A helical minibinder and its variants against a putative antitoxin

The starting design is a 75-residue minibinder that lays two helices against its target, a putative toxin-antitoxin system antitoxin component of the TIGR02293 family from Hyphomicrobiales. Nothing here was measured; structures and binding effects alike are computed predictions.

Target sequence: MSIVEIVARKLGGRSVLGGIVRSQAELALAVRKRLPLTALQGLSKAGLSDQEIEQFVIPQRTRRHRAEKKQPLTVEESDRAVRLLRVQTLAEETFEDAVKANAWLRRPLAELHGEPPLAVAQTEAGARVVETILGKIAWGAAA

Starting binder sequence: SDPGVQFLRNYYEEFKKDYQKELKEAKAKLKAAEAAGGSDETKKLIAKLKSEIRTLKSLIREAEAKLRRLEAKLA

Predicted starting complex, target first:
């Protein structure tokens, strides 16, 4: 399974996304169509705490307001959710151990100037850096 | 760690079960569509369902391969 397919399953799959998502283009379209609030349950199950979701994706007060009005995430909130879940998923696939992956994502790294990978992944540029580091780890393990 | 590998095994087991449920549903819809006849709309639905079934079978096989790898790490 590709990272995109795993992320799509974690977001809730066909019932949440409106179809089977297998490509980055299909995932990008789902983000532009705004993810439902139920996608946040996928982040929680993958190991993001309520505090991390509040900090990195959507404030709790805003989340409650959206639920009361039966509104989906914004495009920006949807993009943040997918970005973090992609990085989290890549870490799990790299370490093949959810405890090690989650610990690594929260550990300050010298390569990131003392910042933990999860915090750096809040931006698109930061997420690319974290994914590059994970790619190097995976390549070194395979060699 | 065993708990970290066990977590992933449980997660891929759930993925597999969800895909199997979706596969069963798609097969039932295909059988109904094949029985309904040969309209252009029905032929498009049949083609779509056959494609989805192939995709779901592939995803189930990939999840099973991942489960075997994770179970070997637990052994």
């Amino acid at each position: 399974m590709s990272i995109v397919e795993i992320v799509a399953r974690k977001l809730g799959g066909r019932s949440v996304l409106g179809g089977i998502v297998r490509s980055q283009a299909e995932l990008a379209l789902a983000v532009r169509k705004r993810l439902p609030l139920t996608a946040l349950q996928g982040l929680s199950k993958a190991g993001l705490s309520d505090q991390e979701i509040e900090q990195f994706v959507i404030p709790q007060r805003t989340r409650r307001h959206r639920a009361e009005k039966k509104q989906p995430l914004t495009v920006e909130e949807s993009d943040r959710a997918v970005r973090l879940l992609r990085v989290q998923t890549l870490a799990e696939e790299t370490f093949e151990d959810a405890v090690k992956a989650n610990a690594w994502l929260r550990r300050p790294l010298a390569e990131l100037h003392g910042e933990p990978p999860l915090a750096v992944a809040q931006t698109e540029a930061g997420a690319r850096v974290v994914e590059t580091i994970l790619g190097k780890i995976a390549w070194g393990a395979a060699a | 760690s065993d708990p970290g590998v066990q977590f992933l095994r449980n997660y891929y087991e759930e993925f597999k079960k969800d895909y199997q449920k979706e596969l069963k549903e798609a097969k039932a819809k295909l059988k109904a569509a094949e029985a309904a006849g040969g309209s252009d709309e029905t032929k498009k639905l049949i083609a779509k369902l056959k494609s989805e079934i192939r995709t779901l079978k592939s995803l189930i096989r990939e999840a099973e391969a991942k489960l075997r790898r994770l179970e070997a790490k637990l052994a």

The binder's first helix begins against target residues E92 to A98, passes K10 and K45, and continues toward R9 and R14. The second helix runs back past the target's I20, E5 and M1 to the acidic pair E93 and E96. Each mutant carries one replacement in the binder and is compared with the running best, initially the starting design.

L8F appears severely detrimental to predicted binding. In the first helix, L8 nestles against target E92, E96, D97 and A98. The mutant cannot be placed reliably on the target, which suggests that a larger, rigid ring fits this site poorly.

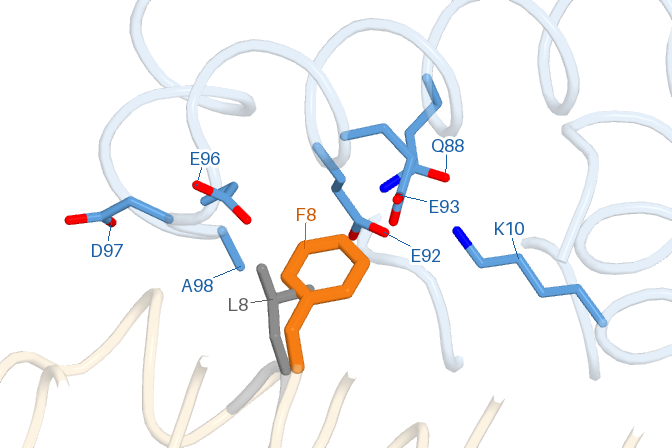
L8F overlaid on the earlier pose near target E92, E96, D97 and A98, with the old side chain gray, the new one orange and target residues blue. Each close-up shows one of several predicted models, with close polar atoms joined by dashes; the description keeps to bonds found in a majority of the models.

With E62Y in place, the binder is predicted to bind far worse. E62, in the second helix, lies against target M1 and hydrogen bonds to its backbone, though it is also near the like-charged E5. No dependable arrangement emerges for the mutant; losing the carboxylate's hydrogen bond or adding bulk may outweigh any relief from repulsion.

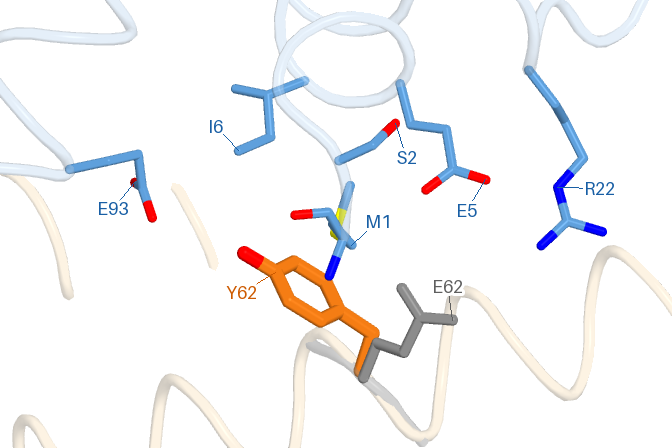
E62Y overlaid on the earlier pose near target M1, S2 and E5.

The predicted verdict on G4H is greatly worsened binding. The binder's G4 makes a backbone-to-backbone hydrogen bond with target A98. The mutant's position is uncertain, but a histidine ring could well obstruct so close an approach.

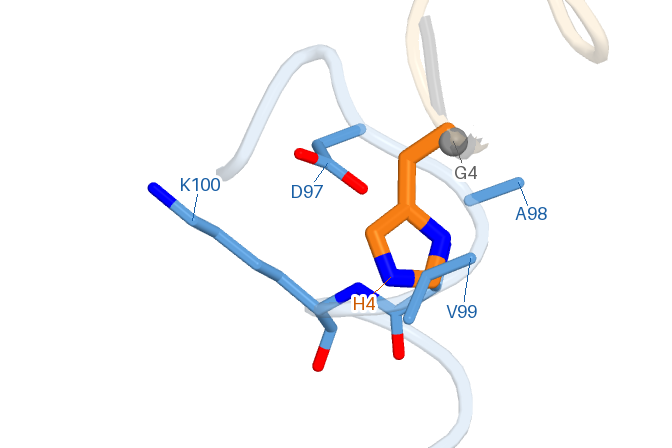
G4H overlaid on the earlier pose beside target D97 to K100.

For the L59Q mutant, modelled binding deteriorates sharply. L59 rests against target E5 from the second helix, and with glutamine there the complex has no well-defined geometry. A polar amide is probably a poor substitute for leucine's nonpolar surface, even beside a charged residue.

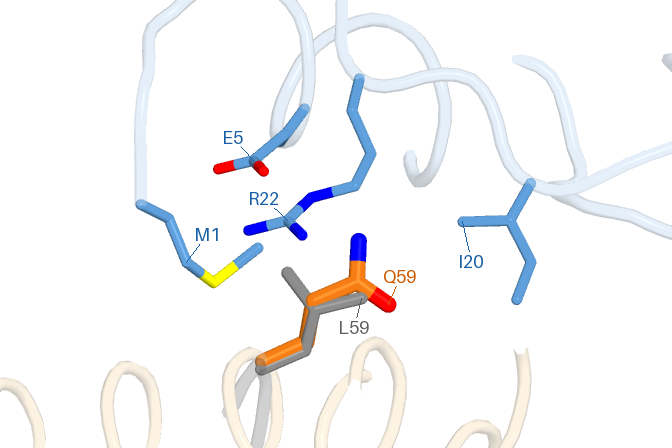
L59Q overlaid on the earlier pose among target M1, E5, I20 and R22.

Relative to the running best, G4F is predicted to strongly disfavor complex formation. As with histidine, no trustworthy placement results. Both rings may crowd the backbone hydrogen bond to target A98, pointing to size more than polarity.

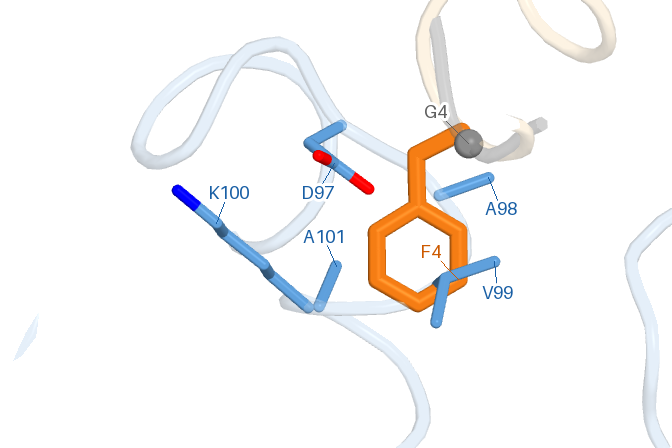
G4F overlaid on the earlier pose beside target D97 to A101.

Bearing D18W, the binder is expected to bind much less strongly. D18, midway along the first helix, leans on target R9 and forms a salt bridge with it. Tryptophan removes the charge and adds considerable bulk; either could matter, and the mutant's contacts remain unresolved.

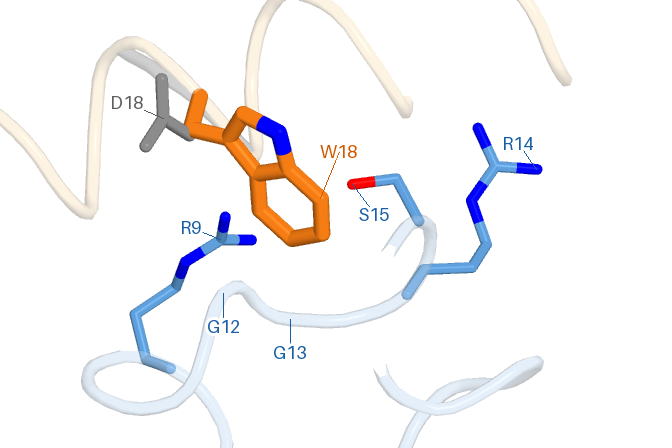
D18W overlaid on the earlier pose near target R9 and G12 to S15.

A63V appears beneficial to predicted binding. In the second helix, alanine only grazes target M1, whereas valine packs against it, plausibly filling a small gap with nonpolar surface. Elsewhere, binder Y11 gains contact with target A46, while binder Y12 leaves M1 and binder E25 loses its salt bridge to R14. This mutant becomes the running best.

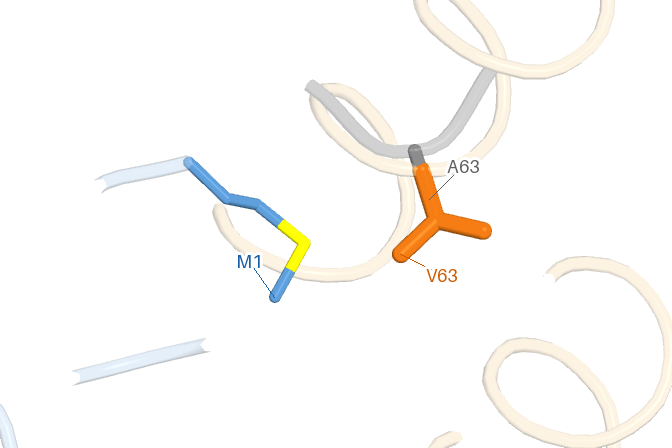
A63V beside target M1.

With K29E in place, the binder is predicted to bind better. K29, in the first helix, holds a positive charge near target R14, and glutamate forms a salt bridge there instead. Turning repulsion into attraction is the likely benefit. K29E is carried forward with A63V.

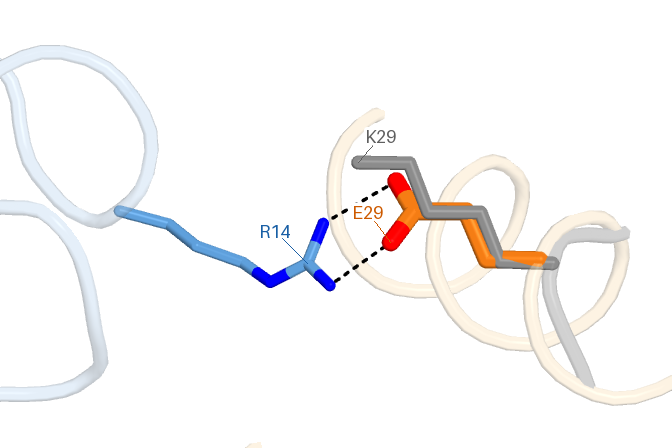
K29E beside target R14.

The computed verdict on D18E is steady binding. In the running best, D18 lies against target R9 without a salt bridge, and glutamate does likewise. The site seems to accept either length of acid, and aspartate is retained.

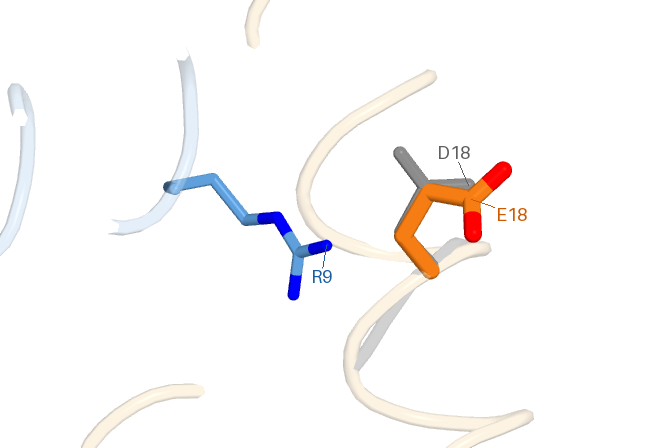
D18E beside target R9.

For the S1N mutant, predicted binding persists essentially unchanged. The binder's terminal serine hydrogen bonds to target D97 through both backbone and side chain. Asparagine makes no lasting contact, but binder V5 settles against D97, perhaps compensating. The replacement is not kept.

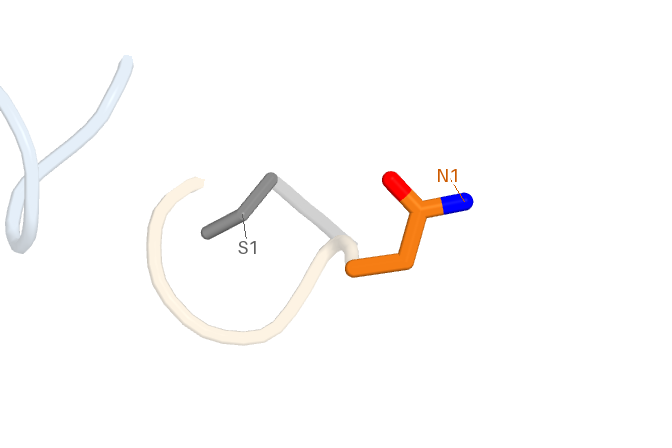
S1N, with the old binder overlaid on the new pose and no target residue near enough to draw.

Relative to the running best, S1Q seems to leave modelled complex formation unaffected. Again the hydrogen bonds to target D97 disappear and binder V5 meets that residue, suggesting that these terminal bonds are dispensable. Serine stays.

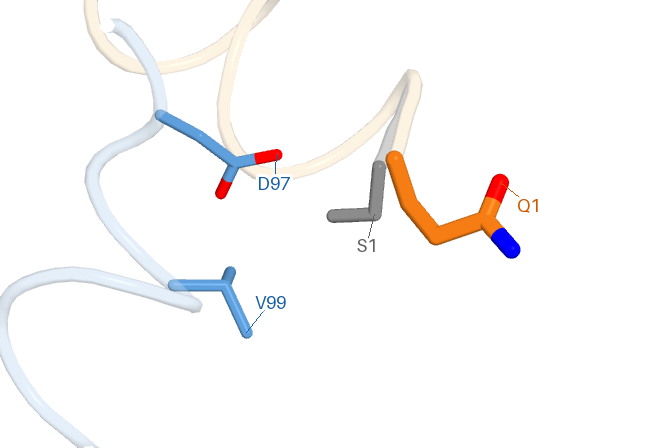
S1Q near target D97 and V99.

Bearing L8K, the binder is predicted to bind far less strongly. Lysine touches target E96 and forms a salt bridge with it, but gives up leucine's contacts with E92, D97 and A98. Binder F7 moves onto E92, E96 and D97, while binder S1 and G4 lose their hydrogen bonds to the target. The new charge pair apparently cannot repay the disturbed fit.

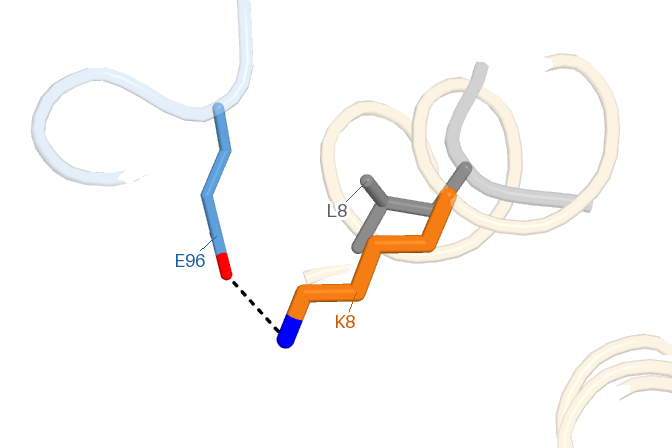
L8K beside target E96, with the old binder overlaid on the new pose.

G38D appears inconsequential for predicted binding. This position lies in a binder loop, where neither glycine nor aspartate keeps contact with the target. The running best is unchanged.

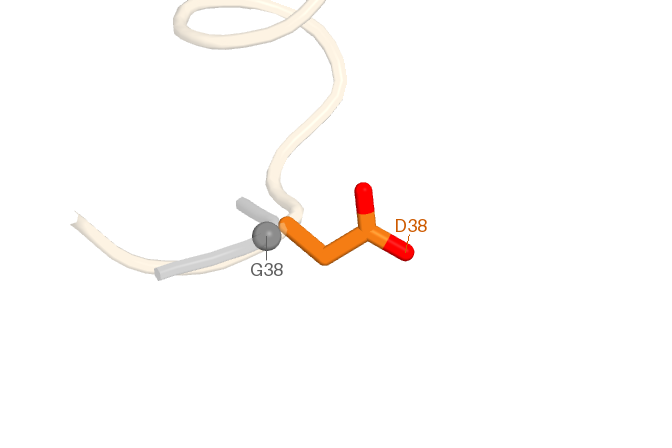
G38D, with no target residue near enough to draw.

With F15I in place, the binder is expected to bind worse. In the running best, F15 of the first helix spans target R9 and K10, while isoleucine reaches only R9. Binder Y11 also parts from target K45 and A46, although binder V5 gains D97. The broad ring probably covers the hydrocarbon portions of the two basic side chains better.

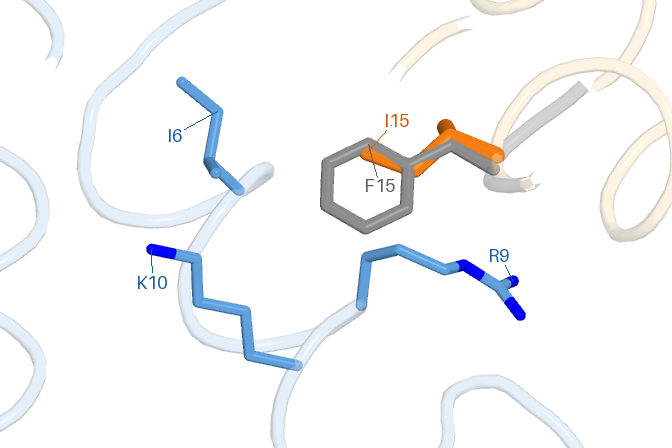
F15I near target I6, R9 and K10.

The predicted verdict on D18W, now alongside A63V and K29E, is again greatly worsened binding. Tryptophan keeps aspartate's contact with target R9 and adds G12. Binder F7 gains target E96 and D97, and binder Y11 gains I6, but the hydrogen bonds from binder S1 and G4 are lost. The bulky ring may shift the helix, so that added contacts come with a poorer overall fit.

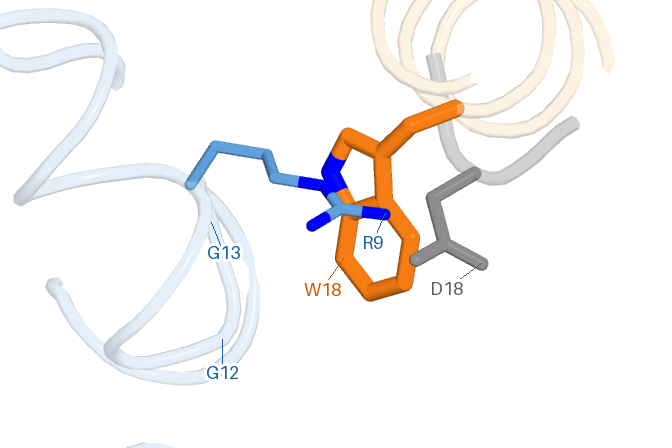
D18W near target R9, G12 and G13.

For the K66R mutant, computed binding stays about the same. Either residue bridges from the second helix to target E93, so the positive charge seems sufficient in either form. Binder K73 loses contact with target E96, and the replacement is not carried forward.

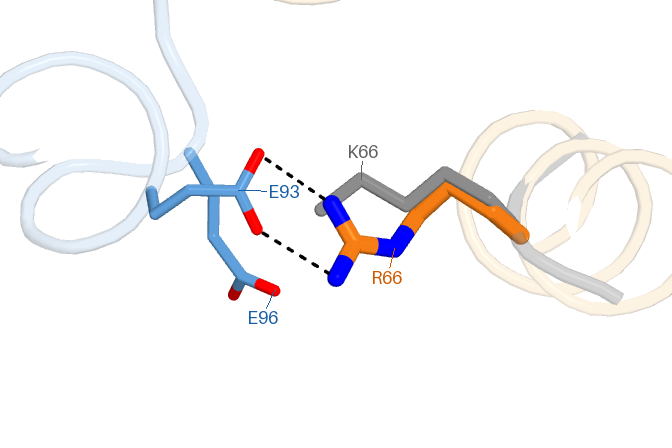
K66R near target E93 and E96.

Relative to the running best, Y19F is predicted to leave complex formation much as it is. Both rings sit against target M1 and R9, suggesting that the hydroxyl contributes little. Binder D18 regains its salt bridge to R9, while binder V63 and K73 lose their contacts with M1 and E96, respectively. Tyrosine is retained.

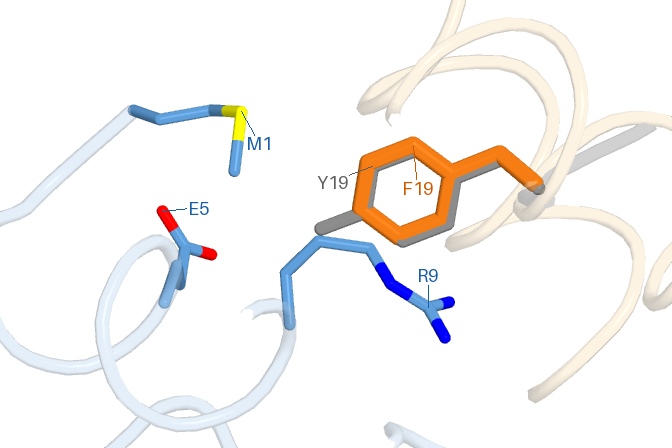
Y19F near target M1, E5 and R9.

Bearing L8E, the binder is expected to bind less strongly. Leucine's packing against target E92, E96, D97 and A98 gives way to a negative charge near E93. Binder Y11 loses target K45 and A46, and binder R69 loses its bridge to E96, although binder F15 gains I6 and L59 gains M1. Lost packing and repulsion are plausible causes, but the contacts do not explain why the penalty is smaller than with lysine.

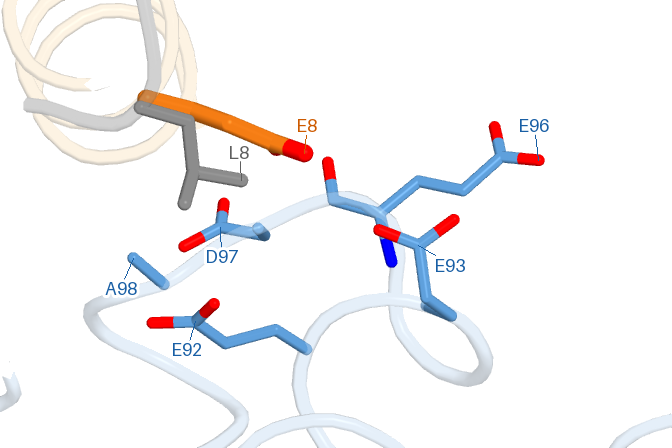
L8E among target E92, E93, E96, D97 and A98.

The best design in the series carries A63V and K29E. Its predicted binding ranks far above that of the starting design, and its interface is modelled with confidence.

Final binder sequence: SDPGVQFLRNYYEEFKKDYQKELKEAKAELKAAEAAGGSDETKKLIAKLKSEIRTLKSLIREVEAKLRRLEAKLA

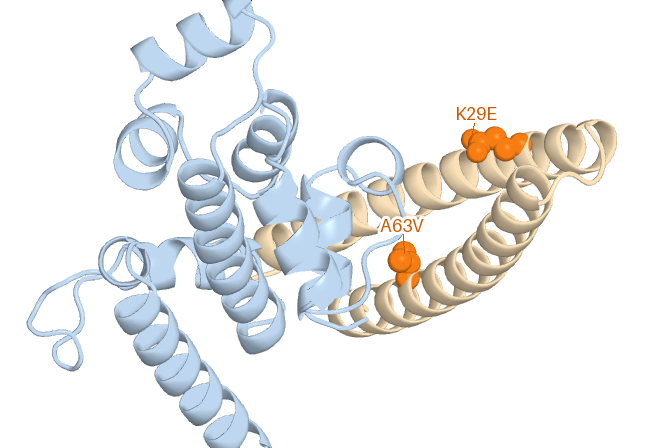
The final complex, with the target pale blue, the binder pale orange, and the A63V and K29E side chains as orange spheres.

Against this target, the predictions favor a close fit at the beginning of the binder's first helix, with glycine at position 4 beside target A98 and leucine at 8 against E92 and E96 to A98. Farther along, they favor phenylalanine at 15 over target R9 and K10, and accept either acid at 18 and either tyrosine or phenylalanine at 19. On the second helix, they favor leucine at 59 against target E5, with glutamate at 62 and valine at 63 against M1.

The favored charges complement the target's: an acid at binder position 29 facing R14, and lysine or arginine at 66 facing E93. Binder positions 1 and 38 tolerate the replacements tried. The predictions argue against rings at 4, 8, 18 and 62, a charge of either sign at 8, isoleucine at 15 and a polar amide at 59.